An exposed tryptophan on a β-sheet offers a binder a greasy surface to cover, but when charged side chains and a polar loop border it, the binder must accommodate those too. This site on a CARDB domain-containing protein from Candidatus Micrarchaeota posed that problem for an 89-residue helical minibinder. All structures and binding outcomes described here were computed, and none was measured.

Target sequence: MTTFHISTKFYPIRLNAFMRNEVELTIEIENTGKEPLWTQCEVAVPAAVSLAADKEVERGRINVGIVNPNEIMTKKCKIYGSAKSYPDVYSIKLTVYGFGKDAAIVAREDKTVELRCERIR

Starting binder: NKPGPILSPDELKILFDLLRSNGFFRPLKKAVREAVKNGDPEIQLRRVSKVFAKLLKKNQPGLSKASAEEWGRGHSRTILANADAVLRQ

In silico complex, binder last:
Amino acid sequence: MTTFHISTKFYPIRLNAFMRNEVELTIEIENTGKEPLWTQCEVAVPAAVSLAADKEVERGRINVGIVNPNEIMTKKCKIYGSAKSYPDVYSIKLTVYGFGKDAAIVAREDKTVELRCERIR
Amino acid sequence: NKPGPILSPDELKILFDLLRSNGFFRPLKKAVREAVKNGDPEIQLRRVSKVFAKLLKKNQPGLSKASAEEWGRGHSRTILANADAVLRQ
């Protein structure tokens, strides 16, 4: 049984290897359960990329807010490449937590999405 | 009337991270510290709930006043049930 449906997309669809550049990750979170949930999303990236432009940040949290049943909330974050970003398919881990009205963790949904990093040529 | 659940250390960490990332932790810790000076659990709950509801409404302005109060009361039951852990942070 799944309480959250998580959809993602990247723009642009690829990161360029061995240079400073970025992609925007759009995260759509739908509450498919029957109760409103206070929702937070954790994003984790491999060390070859970063959640910040000018420093190495491998984990970050996105506050989504209280999401009603069947409501879809959209959040965005950026993933930055650098000179150390070699060609690969990077696994981006998302963990969505839902808290009930009594602060109990009612739901947890994990999703791994893949970000392609390629050389320009 | 009903006390909130006692949370495990892992659950507490996740809750504290939620509260900290939203800027709620310090105001709520202060409210808990003051509330527990009163021995009446209903007064404690009312006081912490009021602070929590204000924080929720500020954090998500589209949330109705009634919803903010309901969420504030529910979370405050759990925060007060784990007050020793909250105050130790």

In the starting model, binder residues including L18, F24, F52, L56, W71 and H75 surrounded the target's W38. Helix 1 crossed the target's strands, while helix 4 met its loop at G100 to A103. Each trial changed the reference, meaning the best binder so far.

The first trial made the change E11K, which, per the model, probably left recognition intact. Either side chain at this helix 1 position only grazed the target's I105, which may explain why reversing the charge mattered little. The reference kept E11.

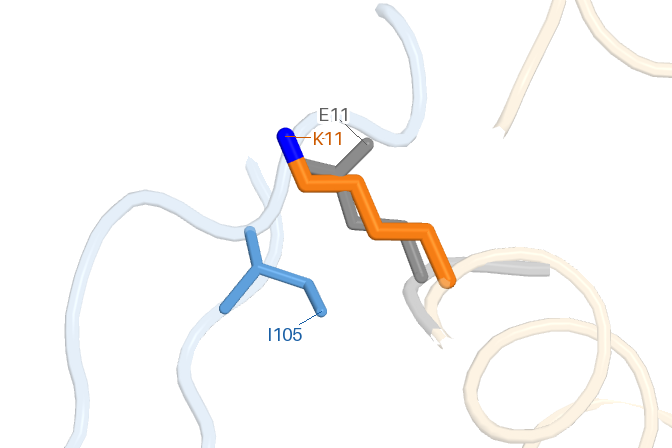
E11K beside target I105, with the old side chain gray, the new one orange and the target blue. Each close-up shows one of several predicted models, with close polar atoms joined by dashes; the text follows the consensus of the predictions, so the two can differ.

After H75F, predicted binding moved upward. On helix 4, phenylalanine preserved histidine's contacts with target W38, K101 and A103 and the main-chain hydrogen bond to K101, but gave up a hydrogen bond to the G100 backbone. A nonpolar ring apparently suited this niche better than a polar one. This variant became the reference.

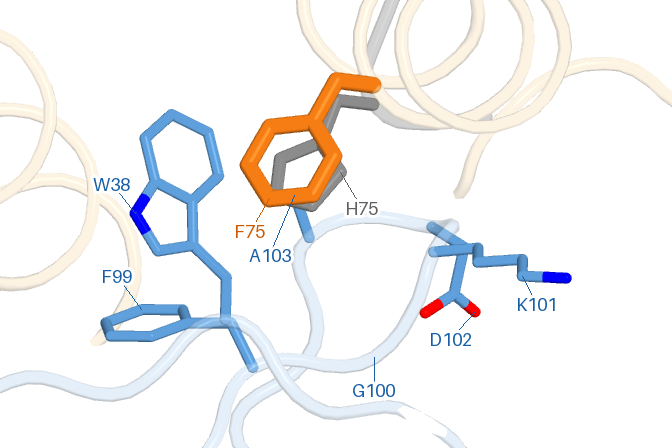
H75F between target W38 and residues F99 to A103.

Swapped into the new reference, F75Q impaired modelled binding. Glutamine touched the same target residues and restored the bond to G100, suggesting that this bond was worth less than the phenyl ring.

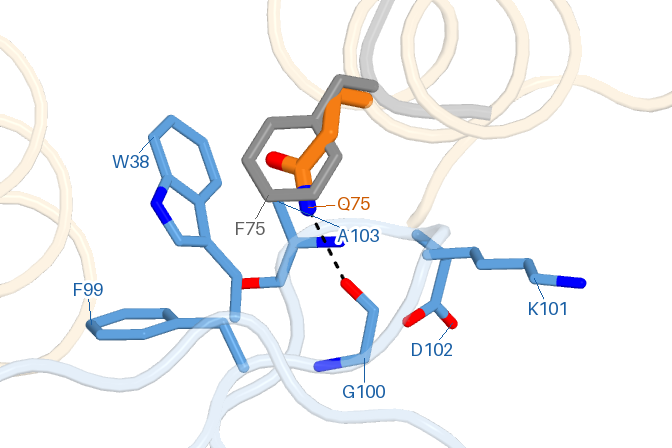
F75Q with target W38, G100, K101 and A103.

The variant combining L18Q, L56W and W71A was expected to bind more weakly than the reference. Binder W71 had spanned target P36 to W38, I66 and F99 to K101, whereas alanine scarcely reached I66. The new Q18 hydrogen-bonded to target Q40, and W56 added contact with target I66. Losing the broad indole at 71 was a plausible cause, though it was not tested alone.

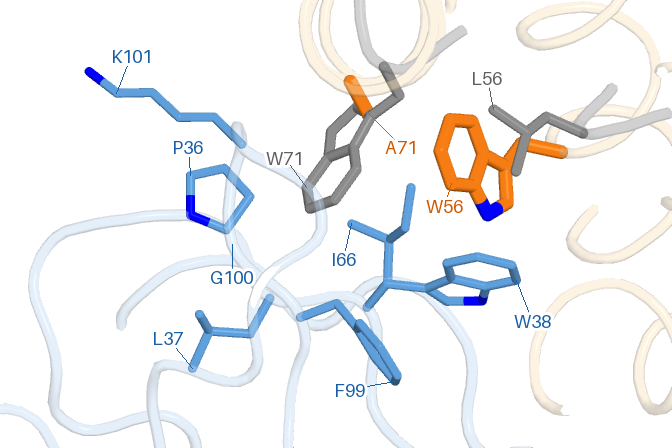
W71A and L56W with target P36 to W38, I66 and F99 to K101.

Checked in silico, L18M, L63I and F75Q together looked like a downgrade. M18 added contact with target T39, but I63 drew back from target I66. Q75 hydrogen-bonded to the target's loop backbone without resting against W38, K101 or A103. The result agreed with that of F75Q alone, although the other changes may have contributed.

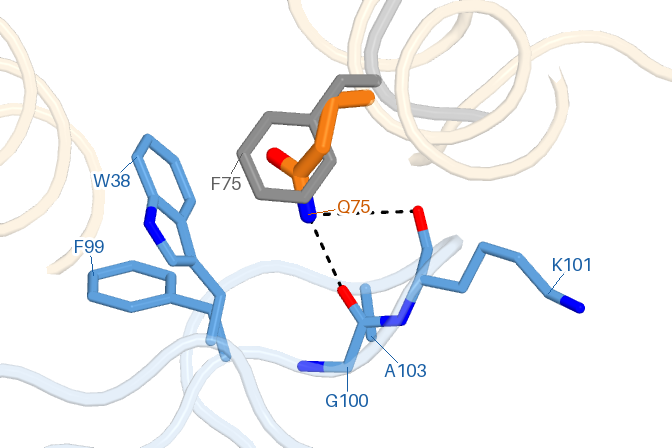
F75Q with target W38, F99, G100, K101 and A103.

Per the model, F75W probably impaired recognition. Tryptophan retained the old contacts, reached target F99 and bonded to the G100 backbone, while binder N22 lost touch with target W38. The larger ring may have fitted less comfortably despite touching more, and F75 stayed.

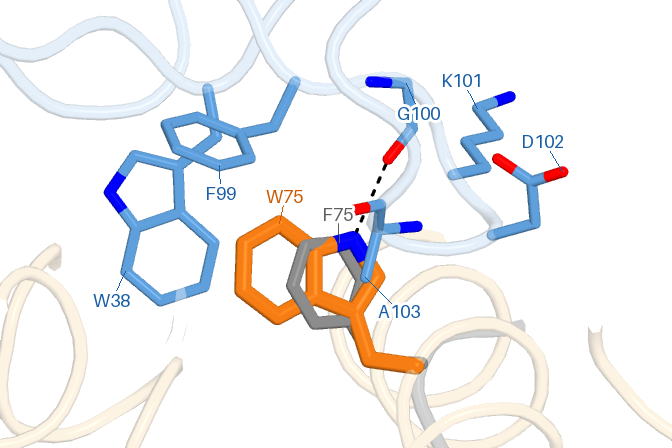
F75W with target W38 and F99 to A103.

With Q60H, in a binder loop, computed binding moved neither up nor down. Glutamine had touched target I66 and hydrogen-bonded to its backbone; histidine lay against target W38 and G65 instead. The trade seemed even and was not adopted.

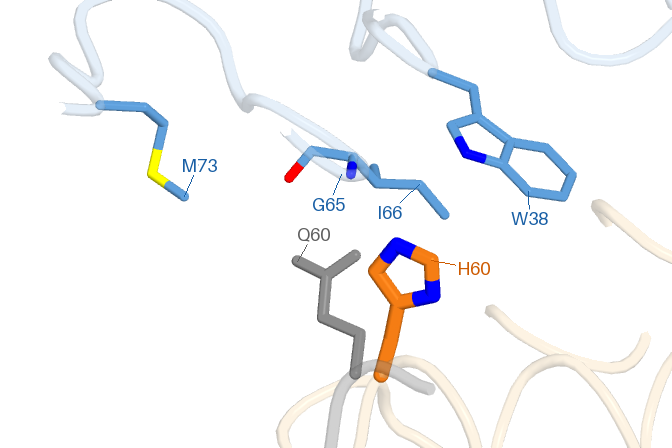
Q60H near target W38, G65, I66 and M73.

Introduced into helix 1 of the reference, S21D did not appreciably alter predicted binding. Aspartate kept the hydrogen bond to target Q40 and formed a salt bridge with R61, but lost serine's side-chain bond to N63. Gain and loss may have cancelled, and S21 remained.

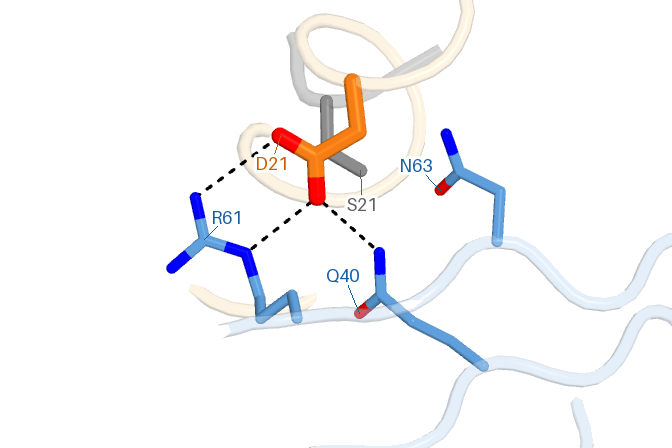
S21D with target Q40, R61 and N63.

The L15D variant was expected to bind more weakly. Leucine had rested against target A103; aspartate instead met F99 and paired with R61, while neighbouring binder I14 lost its contacts with target F99 and I105. The salt bridge probably could not repay the cost of stripping water from a carboxylate in nonpolar surroundings.

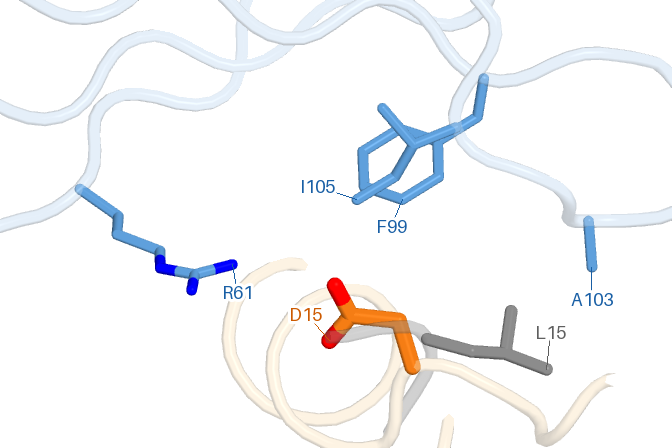
L15D among target R61, F99, A103 and I105.

In silico, the trial of S21D, F24P and L56I looked like a wash. I56 still touched target W38, but neither D21 nor P24 held a steady contact. Binder F25 came against W38, perhaps substituting for the ring removed from helix 2. The reference stood.

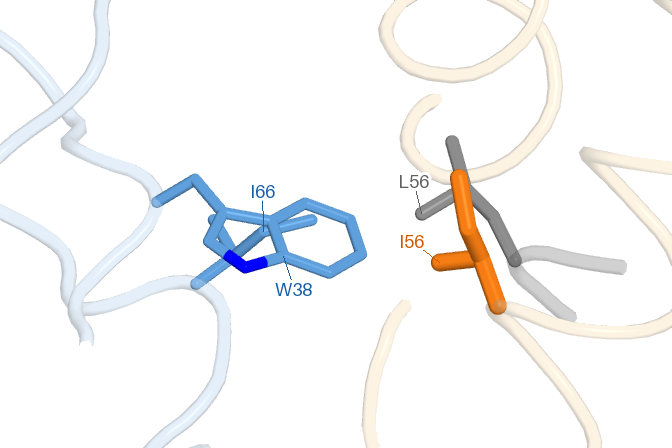
L56I beside target W38 and I66.

According to the model, T78H probably impaired recognition. Like threonine, histidine at this helix 4 position bonded to the backbone of target D102 and touched A103. It also leaned against D102, while binder L15 lost contact with A103. These small differences did not clearly explain the decline.

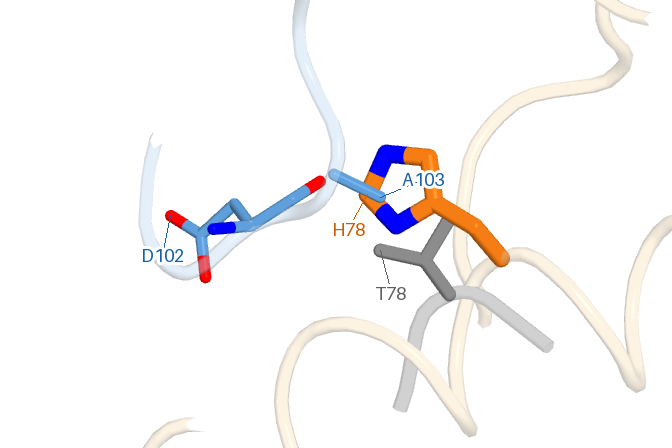
T78H beside target D102 and A103.

After F24W, W71Y and F75M, predicted binding moved sharply downward. The complex could not be modelled reliably, so the new contacts were unknown. All three original rings had bordered target W38, and replacing them together may have dismantled its enclosure.

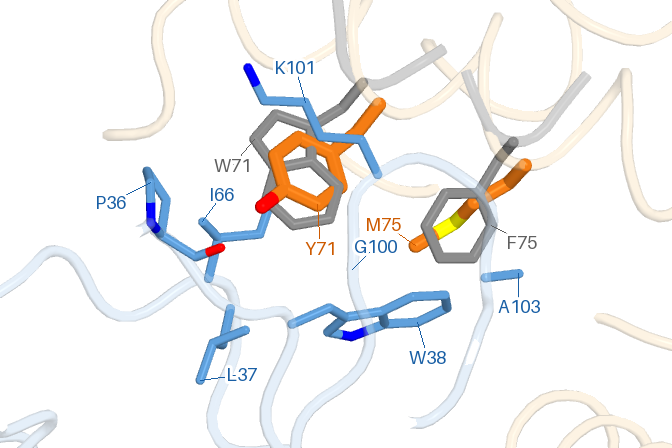
W71Y and F75M with target P36 to W38, I66, G100, K101 and A103.

Placed in the reference, F24Y left modelled binding about the same and was not retained. Tyrosine met target W38 as phenylalanine had, so the added hydroxyl seemed tolerable, even though binder S21 lost some hydrogen bonding.

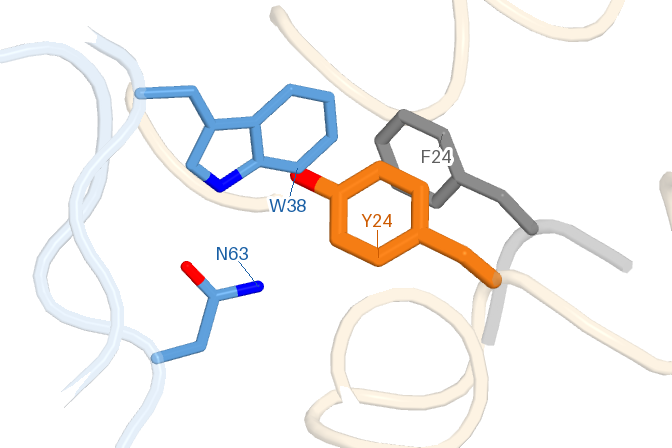
F24Y near target W38 and N63.

The N22S variant was expected to bind about as tightly as the reference. The shorter serine still touched target N63, but lost the hydrogen bond to it and the contact with W38. Binder S21 also released N63, while binder N59 gained a bond to it, possibly in compensation. N22 was kept.

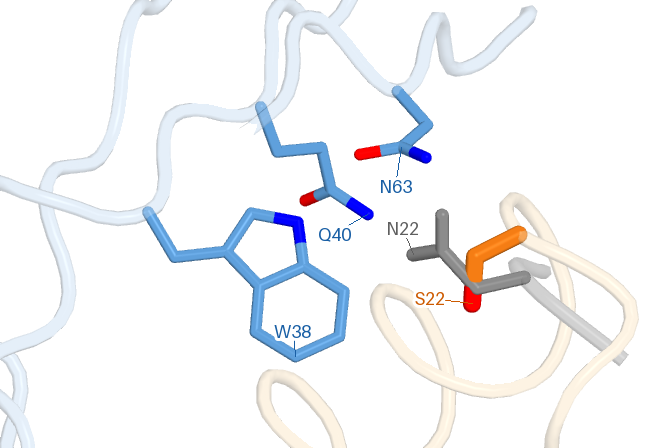
N22S with target W38, Q40 and N63.

Assessed computationally, D17E, Q60N and F75Y looked like a downgrade. E17 lost the salt bridge to target R61, whereas N60 preserved the contacts with target I66. Y75 bonded to the backbone of target G100 but lost the main-chain bond to K101. No single change could be blamed.

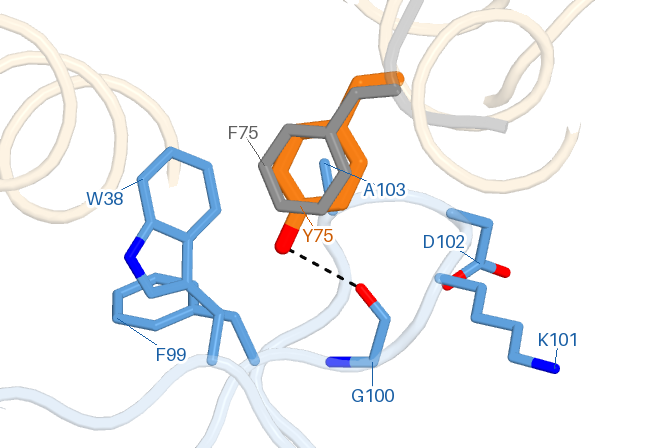
F75Y with target W38 and F99 to A103.

Per the model, P5K, D17E and L63I together probably enhanced recognition. Proline, in the binder's N-terminal loop, had only brushed target D102; lysine formed a salt bridge with it and also lay against A104. E17 touched target R61 without the former salt bridge, and I63 made little contact with target I66, which binder L56 now reached. The new charge pair was an attractive explanation, but no variant isolated it. All three changes entered the reference.

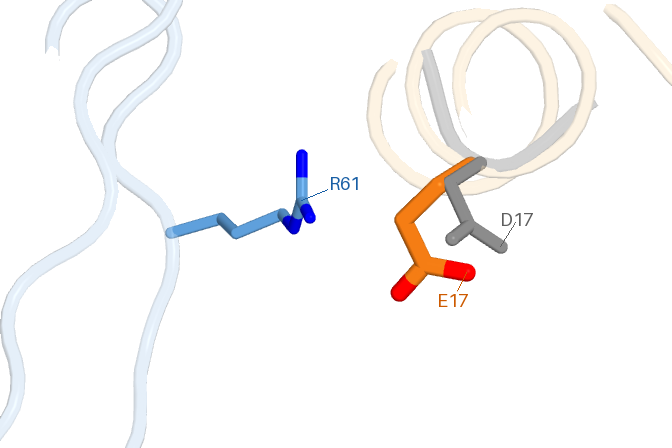
D17E beside target R61.

After K5N, E70T and F75D, predicted binding fell far below that of the updated reference, and no dependable bound structure emerged. The changes removed the side chains that had formed salt bridges with target D102 and K101, and put a carboxylate where a phenyl ring had met target W38. Any of these could have contributed, and none was kept.

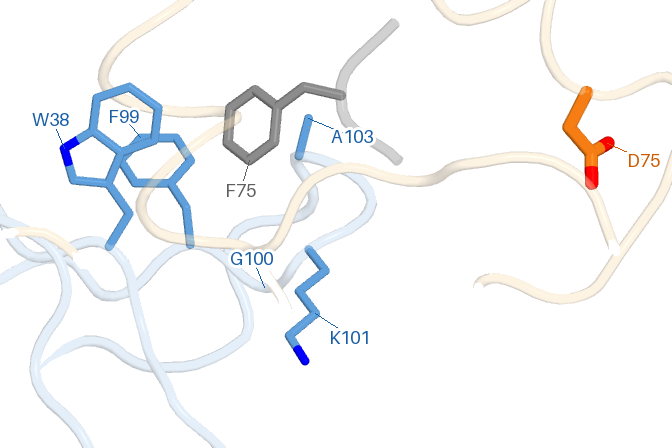
F75D laid onto the earlier design's pose, with target W38, F99, G100, K101 and A103.

The best design overall carried P5K, D17E, L63I and H75F, and was predicted to bind far better than the starting binder, with a confidently modelled interface.

Final binder: NKPGKILSPDELKILFELLRSNGFFRPLKKAVREAVKNGDPEIQLRRVSKVFAKLLKKNQPGISKASAEEWGRGFSRTILANADAVLRQ

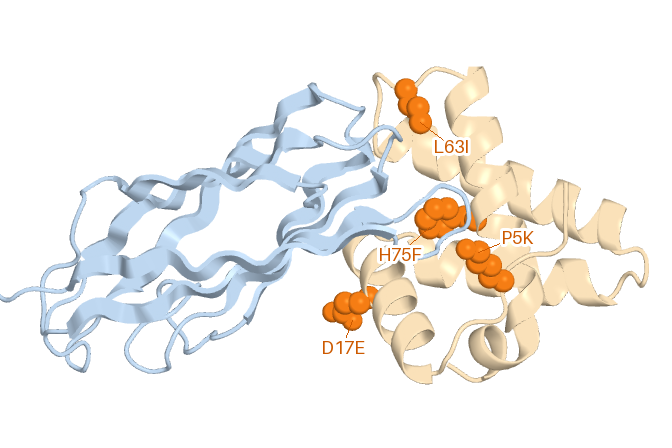
The final complex, with the target pale blue, the binder pale orange and the changed side chains as orange spheres.

The predictions favored a nonpolar enclosure for target W38, built from binder L18, F24, F52, L56, W71 and F75, with I14 and L15 covering the patch around target F99. Position 75 did best with phenylalanine, ahead of histidine, glutamine and tryptophan, although each of those offered an extra hydrogen bond. Leucine was preferred to aspartate at 15, and compact threonine to histidine at 78. The case for a broad indole at 71 rested only on combined changes.

At the polar border, the favored design paired binder K5 with target D102 and binder E70 with target K101, while binder positions 11, 21, 22 and 60 tolerated the alternatives tried, as did 24 with tyrosine. The predictions argued against placing acids in the nonpolar patch, replacing several rings at once, or giving up a well-fitted hydrophobic side chain to gain a polar bond.